# Antibody recognition of a phage head closure protein

The target is the phage head closure protein from Epibacterium ulvae: MHLIERVEFHSPLEERDRLGGRKPRWNSEFPTRAAFQYLRGGEKVLAGRIAGTQTLIATIRKSDLSDGVENSWMMLDRATGKEYAIRGIEPNRDKPRQYLDILCETVT

The starting antibody Fv, with its heavy (HC) and light (LC) chains each numbered sequentially: VH: EVQLVQSGAEVKKPGSSVKVSCKASGYSISKLIIHWVRQAPGQSLEWIGYILSEDDLEDYNQKFKNRATLTVDNPTNTAYMELSSLRSEDTAFYYCVNNKKVLYYWGQGTLVTVSS VL: DIQLTQSPSTLSASVGDRVTITCRASESLINPFGRSLTWFQQKPGKAPKLLMYAISNLASGVPSRFSGSGSGTEFTLTISSLQPDDFATYYCQQEWFFRLSFGQGTKVEVK

In silico complex, binder last:
């Protein structure tokens, strides 16, 4: 397994707007390297299906930094600028003590 | 809380190199995001780069990319910033800085003076 | 990379004055890729000290006379009633892709 992709993990931060409403922002938590496994999407019938929507598994090293990742966080692909919502976090099937598998889906 | 202790002041001649050290205590430095920042006397802060050695990650300010080298020595738990081809305008305090979320923990600074 | 410009560069004030420092970013900081604006205080011969984070949150141990506000490209740091300990240089700072940018600083000095 080669962790070649540069990614960043960001946690949500709530800030109030001028009307007292809450608006989310992102805190940069840590950069790391990942291996991407692109998943085959279901058949998409809409030509305007959200541009750049992808589902992938990002495998990253387990560490004190990555052990804090939560489903509310976001992963940023540094090379493409794509933002991914985190849908699931599990120990890697083959090396569960060394790696995490993060199920990611683009949202923009 | 991570404590960062830097090496002492240095006086260097133009054209030479300097290597500033930053020793962490209480935590493995290879797992820390370590930024290097400098400040010429009476001037603003200037970012040099960062290293996160456990993940083989480095990035540099383009201004310093060809002259600065960031490294980590795990046995001594020490980060290093080496700056080559020194000029008088490189005279500055050099800081190592650990970043965690929105918080920043600074070393005490190392004065590097470049003069003939 | 985002450039930060502070104004004024130097500010003369007396104890008890209300002081306002402005930081302008070259691009909007309400971007999901970047951190919110940070403020540091620096006294001569010392490393910068975290003052405020995420635009308006006080760092631990910072007196409530300090406040921060702003959005988009314009941010302010306010000292409601200047104290002797507040004569220092103040820097705004921002992080983008873990690259740091700093304002040029605002020196608050005795009038």
């Amino acid at each position: 397994m080669h962790l070649i992709e540069r990614v960043e993990f960001h946690s949500p931060l709530e800030e109030r707007d001028r009307l007292g409403g809450r608006k989310p922002r992102w805190n940069s938590e840590f950069p790391t390297r990942a291996a991407f496994q692109y998943l085959r999407g279901g058949e998409k019938v809409l030509a305007g299906r959200i541009a750049g929507t992808q589902t992938l598994i990002a495998t990253i090293r387990k560490s004190d930094l990555s052990d804090g990742v939560e489903n509310s966080w976001m992963m940023l692909d540094r090379a493409t600028g794509k933002e991914y919502a985190i849908r699931g976090i599990e120990p890697n099937r083959d090396k569960p003590r060394q790696y995490l598998d993060i199920l990611c889906e683009t949202v923009t | 809380e991570v404590q960062l202790v830097q090496s002492g002041a240095e006086v260097k001649k133009p054209g030479s190199s300097v290597k500033v050290s930053c020793k962490a205590s209480g935590y493995s430095i290879s797992k820390l995001i370590i930024h290097w920042v400098r400040q010429a006397p009476g001037q603003s802060l200037e970012w040099i780069g960062y290293i996160l050695s456990e993940d083989d990650l480095e990035d540099y300010n383009q201004k310093f990319k060809n002259r600065a080298t960031l490294t980590v020595d795990n046995p001594t738990n020490t980060a290093y910033m080496e700056l080559s081809s020194l000029r008088s305008e490189d005279t500055a305090f050099y800081y190592c800085v650990n970043n965690k979320k929105v918080l920043y923990y600074w070393g005490q600074g190392t004065l590097v003076t470049v003069s003939s | 990379d985002i450039q930060l410009t502070q104004s004024p560069s130097t500010l003369s004030a007396s104890v008890g004055d209300r002081v306002t420092i402005t930081c302008r970013a070259s691009e909007s900081l309400i971007n999901p890729f970047g951190r919110s604006l940070t403020w540091f205080q620096q006294k001569p011969g010392k490393a910068p000290k975290l003052l405020m984070y995420a635009i308006s949150n006080l760092a631990s141990g910072v007196p409530s006379r300090f406040s921060g506000s702003g959005s988009g490209t314009e941010f302010t740091l306010t000292i409601s009633s200047l104290q002797p300990d507040d004569f220092a240089t103040y820097y705004c700072q921002q992080e983008w892709f873990f690259r740091l940018s700093f304002g040029q600083g605002t020196k608050v000095e005795v009038k």

Nothing here has been assayed: all structures and effects on binding are model predictions.

## The LC loops and the strand around target Pro31

The first candidate combines HC Glu58Trp, LC Ile30Glu and LC Phe98Tyr. HC Glu58 grazes target Arg6, LC Ile30 rests against target Arg25, and LC Phe98, in CDR-L3, lies across target Glu8 and the strand from Ser28 to Pro31. Bearing these mutations, the binder is predicted to bind much less strongly than the starting design, the initial baseline. No reliable pose emerges, and the loss cannot be assigned to any one change.

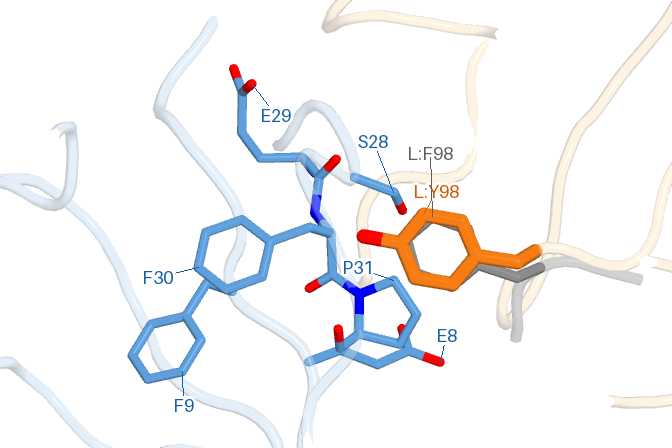
LC Phe98Tyr beside target Glu8, Phe9 and Ser28 to Pro31, with the old side chain gray, the new one orange and target residues blue. Dashes in these pictures mark polar contacts in a single prediction; the description keeps to bonds found in a majority of the models.

The next candidate isolates LC Phe98Tyr, adding only a hydroxyl to the ring that covers this strand. Introduced into the baseline, it produces a large predicted loss in binding. The complex has no dependable geometry. In this arrangement, the hydroxyl may lack room or a hydrogen-bonding partner.

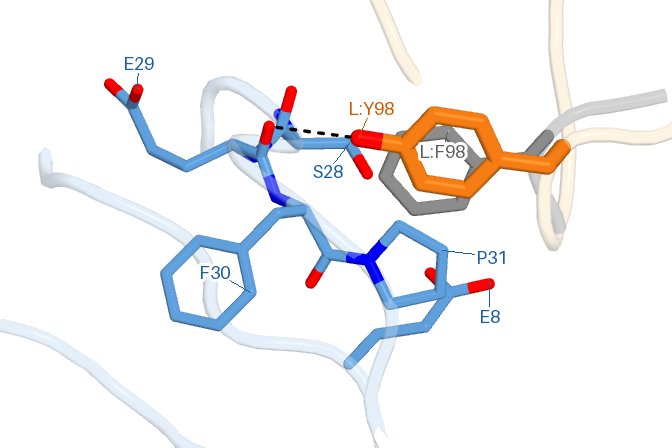
LC Phe98Tyr with target Glu8 and Ser28 to Pro31.

LC Phe98Val replaces the same ring with a short, branched side chain. Versus the baseline, this candidate is expected to bind far worse, and its placement is uncertain. Valine is hydrophobic, but probably cannot cover the surface that phenylalanine spans.

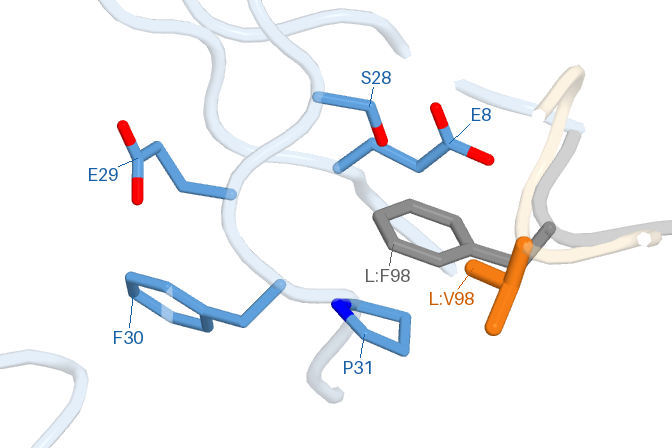
LC Phe98Val with target Glu8 and Ser28 to Pro31.

## CDR-H2 and the target arginines

HC Asp59Trp alters a CDR-H2 residue that has no persistent contact with the target. Relative to the baseline, it greatly weakens the modelled association. No clear pose results, and the old contacts do not explain why. Added bulk or the loss of a negative charge near target Arg6 and Arg78 could be responsible.

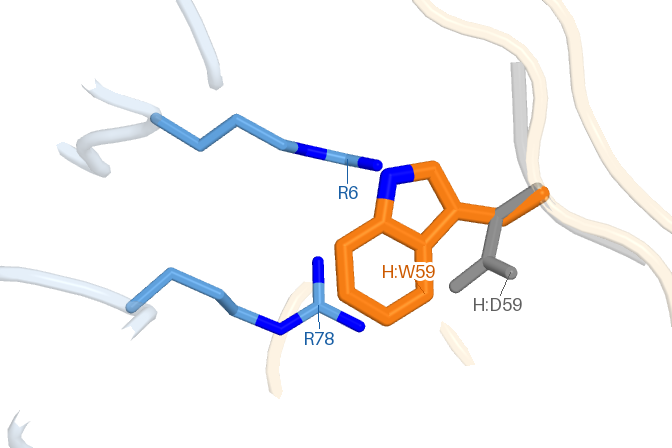
HC Asp59Trp, overlaid on the baseline pose, with target Arg6 and Arg78.

Consider next HC Leu57Asn, where the leucine nestles against target Arg6, Pro31, Thr32 and Arg33. The mutation severely hurts predicted binding and leaves the docking unresolved. A polar amide is probably a poor match for the proline ring and the nonpolar portions of its neighbours.

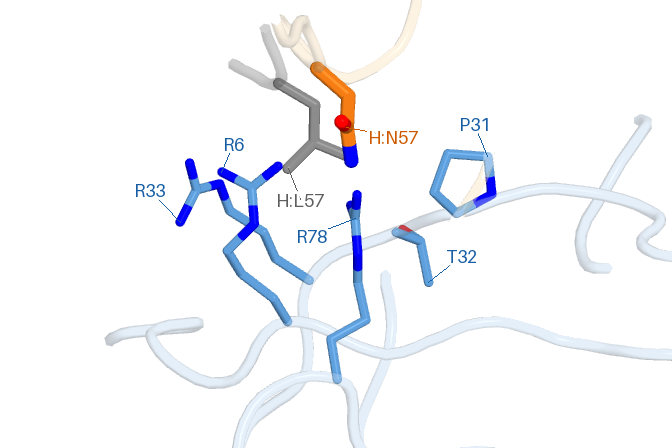
HC Leu57Asn with target Arg6, Pro31, Thr32, Arg33 and Arg78.

## The patch around target Leu76

HC Asp55Tyr, LC Phe33Tyr and LC Phe97Val come together. HC Asp55 hydrogen-bonds to target Thr32, makes a backbone hydrogen bond with Arg33 and pairs with Arg61. Both LC rings touch target Leu76, with Phe33 also reaching Glu83 and Phe97 reaching Arg78. Bearing all three, the binder is computed to bind much less strongly. It finds no convincing pose, and the polar and packing changes cannot be separated.

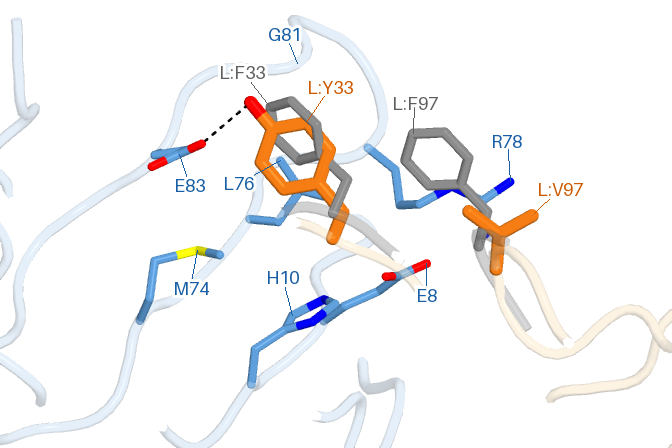
LC Phe33Tyr and Phe97Val with target Glu8, His10, Met74, Leu76, Arg78 and Glu83.

LC Pro32Gln and Phe33Val change adjacent CDR-L1 residues. The proline leans on target Trp26, and the phenylalanine on target Leu76 and Glu83. Introduced into the baseline, the pair produces a gain in predicted binding and is carried forward. LC Gln32 makes no lasting contact, while LC Val33 keeps the ring's partners and adds target His10 and Met74. A smaller side chain on a less constrained loop may settle closer to these strands, though neither mutation is tested alone.

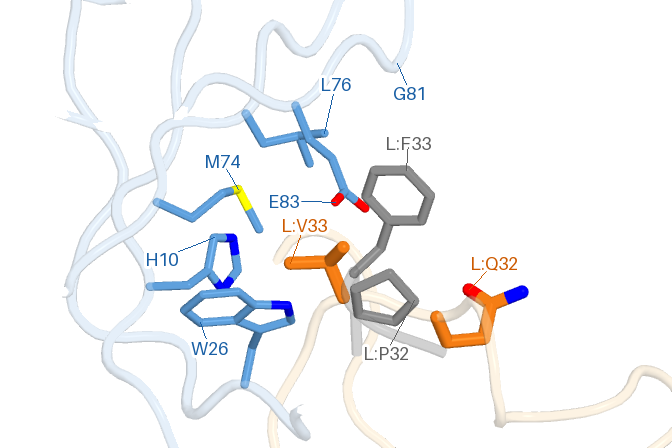
LC Phe33Val and Pro32Gln with target His10, Trp26, Met74, Leu76 and Glu83.

## Both sides of the central target strand

HC Tyr50Asp accompanies LC Ser36Arg. The tyrosine hydrogen-bonds to target Arg6 and covers Pro31, while the serine now only brushes target Leu13 and Arg25. Versus the new baseline, the candidate is predicted to bind far worse, without a trustworthy pose. Placing a charge beside target Pro31 could be costly, as could crowding target Arg25 with another arginine.

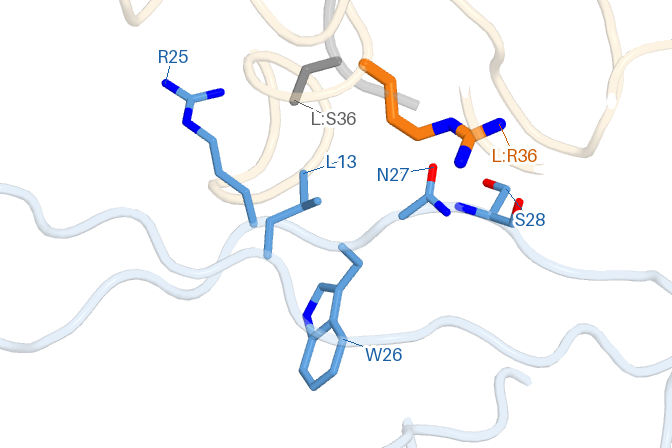
LC Ser36Arg, overlaid on the baseline pose, with target Leu13 and Arg25 to Ser28.

HC Leu52Met exchanges one hydrophobic side chain for another at a CDR-H2 contact with target Pro31. Relative to the baseline, the modelled association is essentially unaltered, and the mutation is not kept. Methionine preserves the contact, suggesting some latitude in shape here. Elsewhere, LC Glu95 loses a hydrogen bond to target Ser28.

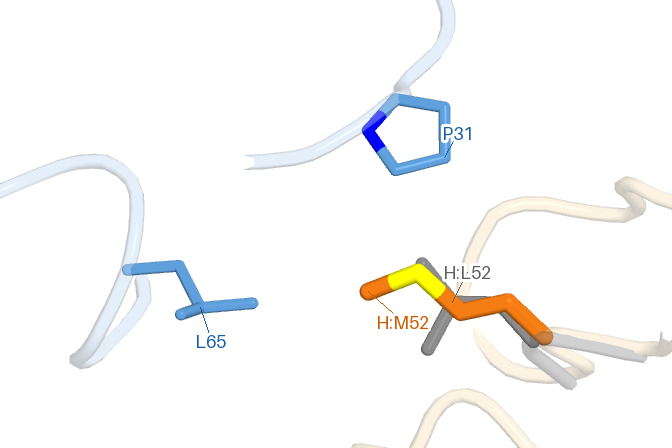
HC Leu52Met with target Pro31 and Leu65.

Now take HC Asp55Asn with LC Phe97Gln and Phe98Lys. These remove the acid that engages target Thr32 and Arg61, the ring against target Glu8, Leu76 and Arg78, and the ring over the central strand. Predicted binding hardly changes, so the baseline stands. The pose shifts: HC Asn55 hydrogen-bonds to the target Pro31 backbone, LC Gln97 packs against target Arg78, and LC Lys98 hydrogen-bonds to target Ser28. HC Lys31 gains a salt bridge to target Asp64, while HC Tyr50 loses its bond to target Arg6. New polar contacts apparently offset those lost, so LC Phe98 is replaceable in some settings.

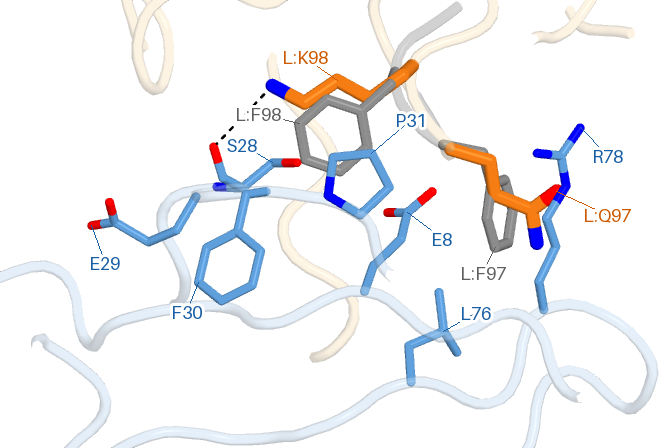
LC Phe98Lys and Phe97Gln with target Glu8, Ser28 to Pro31, Leu76 and Arg78.

LC Phe98Leu alone puts an aliphatic side chain where the ring meets target Glu8 and Ser28 to Pro31. Bearing this mutation, the binder is expected to bind much less strongly. No pose can be assigned with confidence. As with valine, hydrophobicity seems insufficient to stand in for the flat ring when nothing else changes.

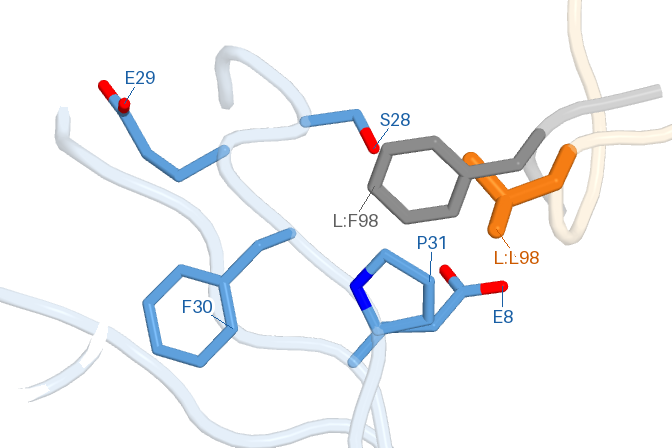
LC Phe98Leu with target Glu8 and Ser28 to Pro31.

LC Phe98Pro removes that ring in company with HC Leu52Tyr and LC Gly34Val. HC Leu52 touches target Pro31, and LC Gly34 skims target His10, Trp26 and Ser28. Introduced into the baseline, the set produces no net change in computed binding and is set aside. LC Pro98 and Val34 make only faint contacts, but HC Tyr52 meets target Leu65 and LC Phe97 now reaches target Pro31. The neighbouring ring may partly take over the vacated role.

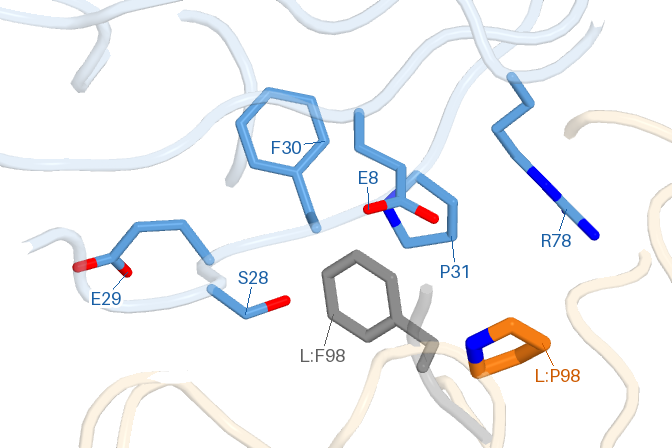
LC Phe98Pro with target Glu8, Ser28 to Pro31 and Arg78.

## CDR-H2 and the surface around target Thr32

HC Leu57Val shortens the side chain lying against target Arg6 and Pro31 to Arg33. Versus the baseline, it is predicted to bind far better, and it becomes the new baseline. Valine retains the packing with target Arg6, Pro31 and Thr32. HC Asp56 gains a salt bridge to target Arg33, while HC Asp55 gives up its own to target Arg61. Taken with the asparagine result, this suggests a site that wants compact nonpolar bulk, perhaps leaving target Arg33 free to pair with the adjacent acid.

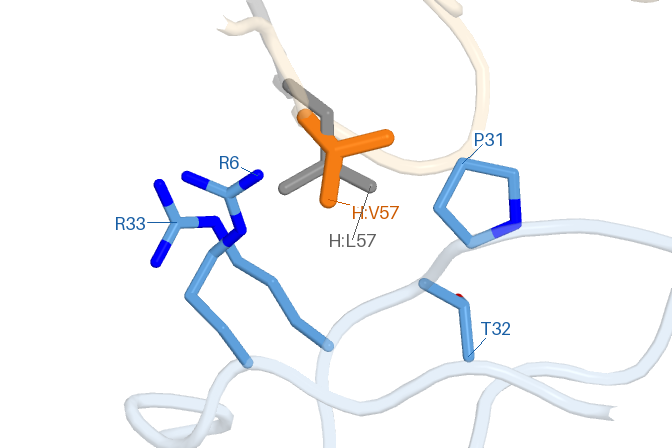
HC Leu57Val with target Arg6, Pro31, Thr32 and Arg33.

HC Tyr50Pro joins LC Leu29Phe and Glu95Thr. The tyrosine engages target Arg6 and Pro31, whereas the LC residues lightly touch target Arg25 and Ser28, respectively. Relative to the baseline, the combination sharply weakens the predicted association. No credible complex forms. Proline might distort the strand leading into CDR-H2, but its effect is not isolated.

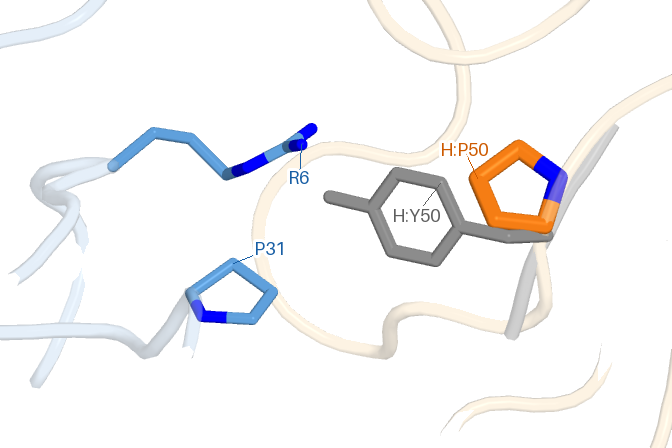
HC Tyr50Pro, overlaid on the baseline pose, with target Arg6 and Pro31.

Turn to HC Asp55Ile with HC Asp59Trp. The first aspartate hydrogen-bonds to target Thr32, and the second now forms a salt bridge with target Arg78. The pair badly hurts modelled binding, leaving the pose in doubt. Neither replacement can reproduce those polar interactions. Since the tryptophan was damaging alone earlier, the isoleucine's share is unclear.

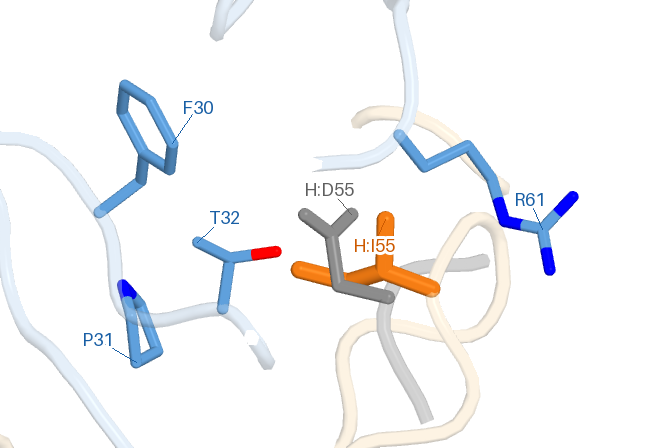
HC Asp55Ile with target Phe30, Pro31, Thr32 and Arg61.

HC Asp55Glu lengthens the acid at target Thr32, alongside LC Ile30Lys and Gly34Leu. LC Ile30 now grazes target Arg25, and LC Gly34 skirts target Trp26 to Ser28. Bearing these mutations, the binder has about the same predicted strength, and they are not retained. HC Glu55 hydrogen-bonds to target Thr32 and Ser63 and packs against Phe30 and Leu65. LC Leu34 gains packing and a backbone hydrogen bond with target Trp26, while LC Lys30 has no steady partner. HC Glu54 ends up near target Asp64, where repulsion may cancel some of the benefit.

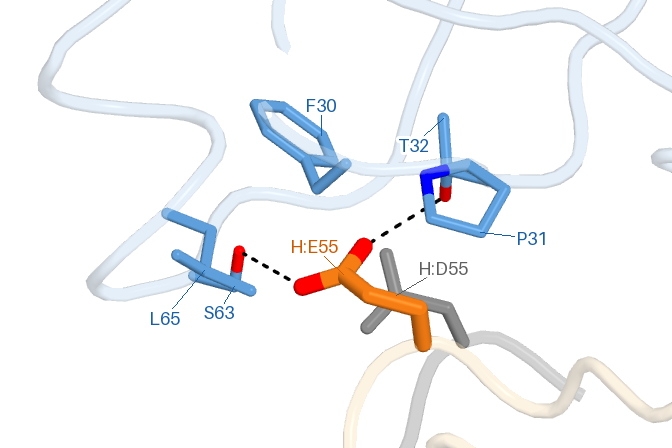
HC Asp55Glu with target Phe30, Pro31, Thr32, Ser63 and Leu65.

HC Asp55Glu returns with HC Tyr50Leu, altering the contacts at target Thr32 and at target Arg6 and Pro31. Introduced into the baseline, the pair produces no appreciable change in expected binding and is not adopted. The glutamate makes the same extended contacts, but HC Leu50 has no consistent partner and HC Val57 loses touch with target Arg6. Gains and losses may balance, and the tyrosine is evidently dispensable in this setting.

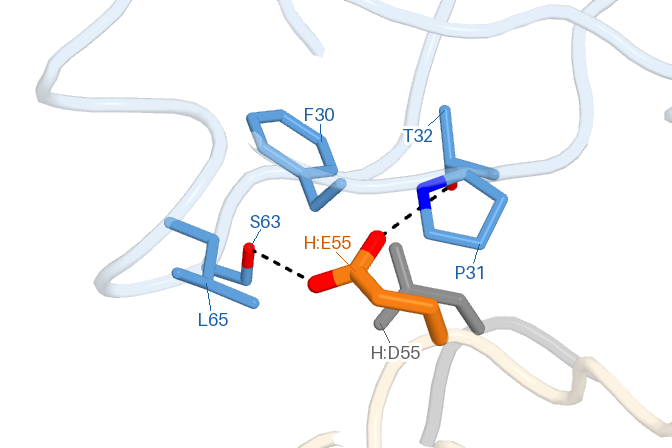
HC Asp55Glu, from the candidate carrying HC Tyr50Leu, with target Phe30 to Thr32, Ser63 and Leu65.

## The LC and target Arg25 and Arg78

LC Ser56Asp, Glu95Asp and Phe97Tyr form the next candidate. The serine, in CDR-L2, has no regular target contact, the glutamate just reaches target Ser28, and the ring lies against target Leu76 and Arg78. Versus the baseline, the candidate is predicted to bind better, and all three mutations are kept. LC Asp56 forms a salt bridge with target Arg25, which LC Ala54 and Ile55 now also engage. LC Asp95 and Tyr97 keep their predecessors' contacts, although LC Arg35 loses a hydrogen bond to the target Ser28 backbone. The new CDR-L2 contacts are a plausible cause, but no candidate separates the three changes.

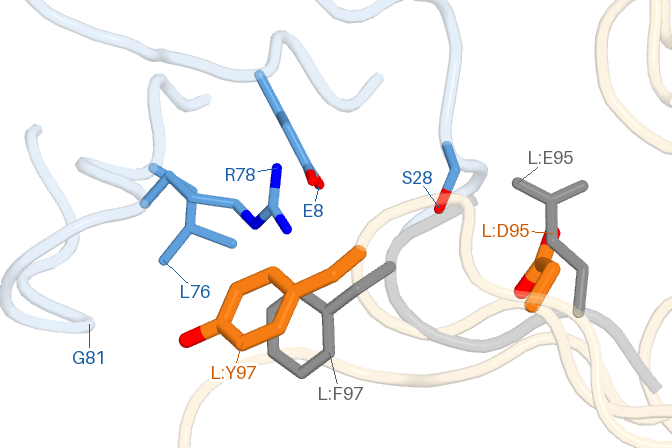
LC Phe97Tyr and Glu95Asp with target Glu8, Ser28, Leu76, Arg78 and Gly81.

## The assembled interface

The best design carries HC Leu57Val and LC Pro32Gln, Phe33Val, Ser56Asp, Glu95Asp and Phe97Tyr. It has a confidently modelled interface and is predicted to bind far better than the starting design.

Its sequence is: VH: EVQLVQSGAEVKKPGSSVKVSCKASGYSISKLIIHWVRQAPGQSLEWIGYILSEDDVEDYNQKFKNRATLTVDNPTNTAYMELSSLRSEDTAFYYCVNNKKVLYYWGQGTLVTVSS VL: DIQLTQSPSTLSASVGDRVTITCRASESLINQVGRSLTWFQQKPGKAPKLLMYAIDNLASGVPSRFSGSGSGTEFTLTISSLQPDDFATYYCQQDWYFRLSFGQGTKVEVK

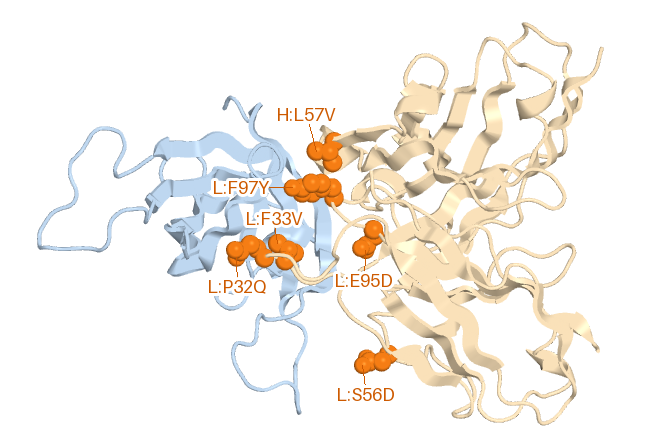
The final complex, with the target pale blue, the binder pale orange and the mutated side chains as orange spheres.

The predictions favor nonpolar cover for the target strand around Phe30 and Pro31, supplied by HC Ile33, Tyr50, Leu52 and Val57 and by LC Phe98. A small, branched hydrophobe at HC 57 gives the clearest single gain. Near target Met74 and Leu76, the favored design has valine at LC 33, paired with glutamine at LC 32, and an aromatic ring at LC 97.

Around this core, the predictions favor complementary charges: HC Asp56, HC Asp59 and LC Asp56 face target Arg33, Arg78 and Arg25, respectively, and HC Lys101 faces target Glu29. HC 55 appears to suit a hydrogen-bonding side chain near target Thr32.

The changes to avoid are asparagine at HC 57, tryptophan at HC 59, and tyrosine, valine or leucine as lone replacements for LC Phe98. Aspartate or proline at HC 50 and large hydrophobes at HC 55 are also suspect, though they appear only in combinations. Extra contacts bring no predicted gain when they come with lost packing or like charges in close proximity.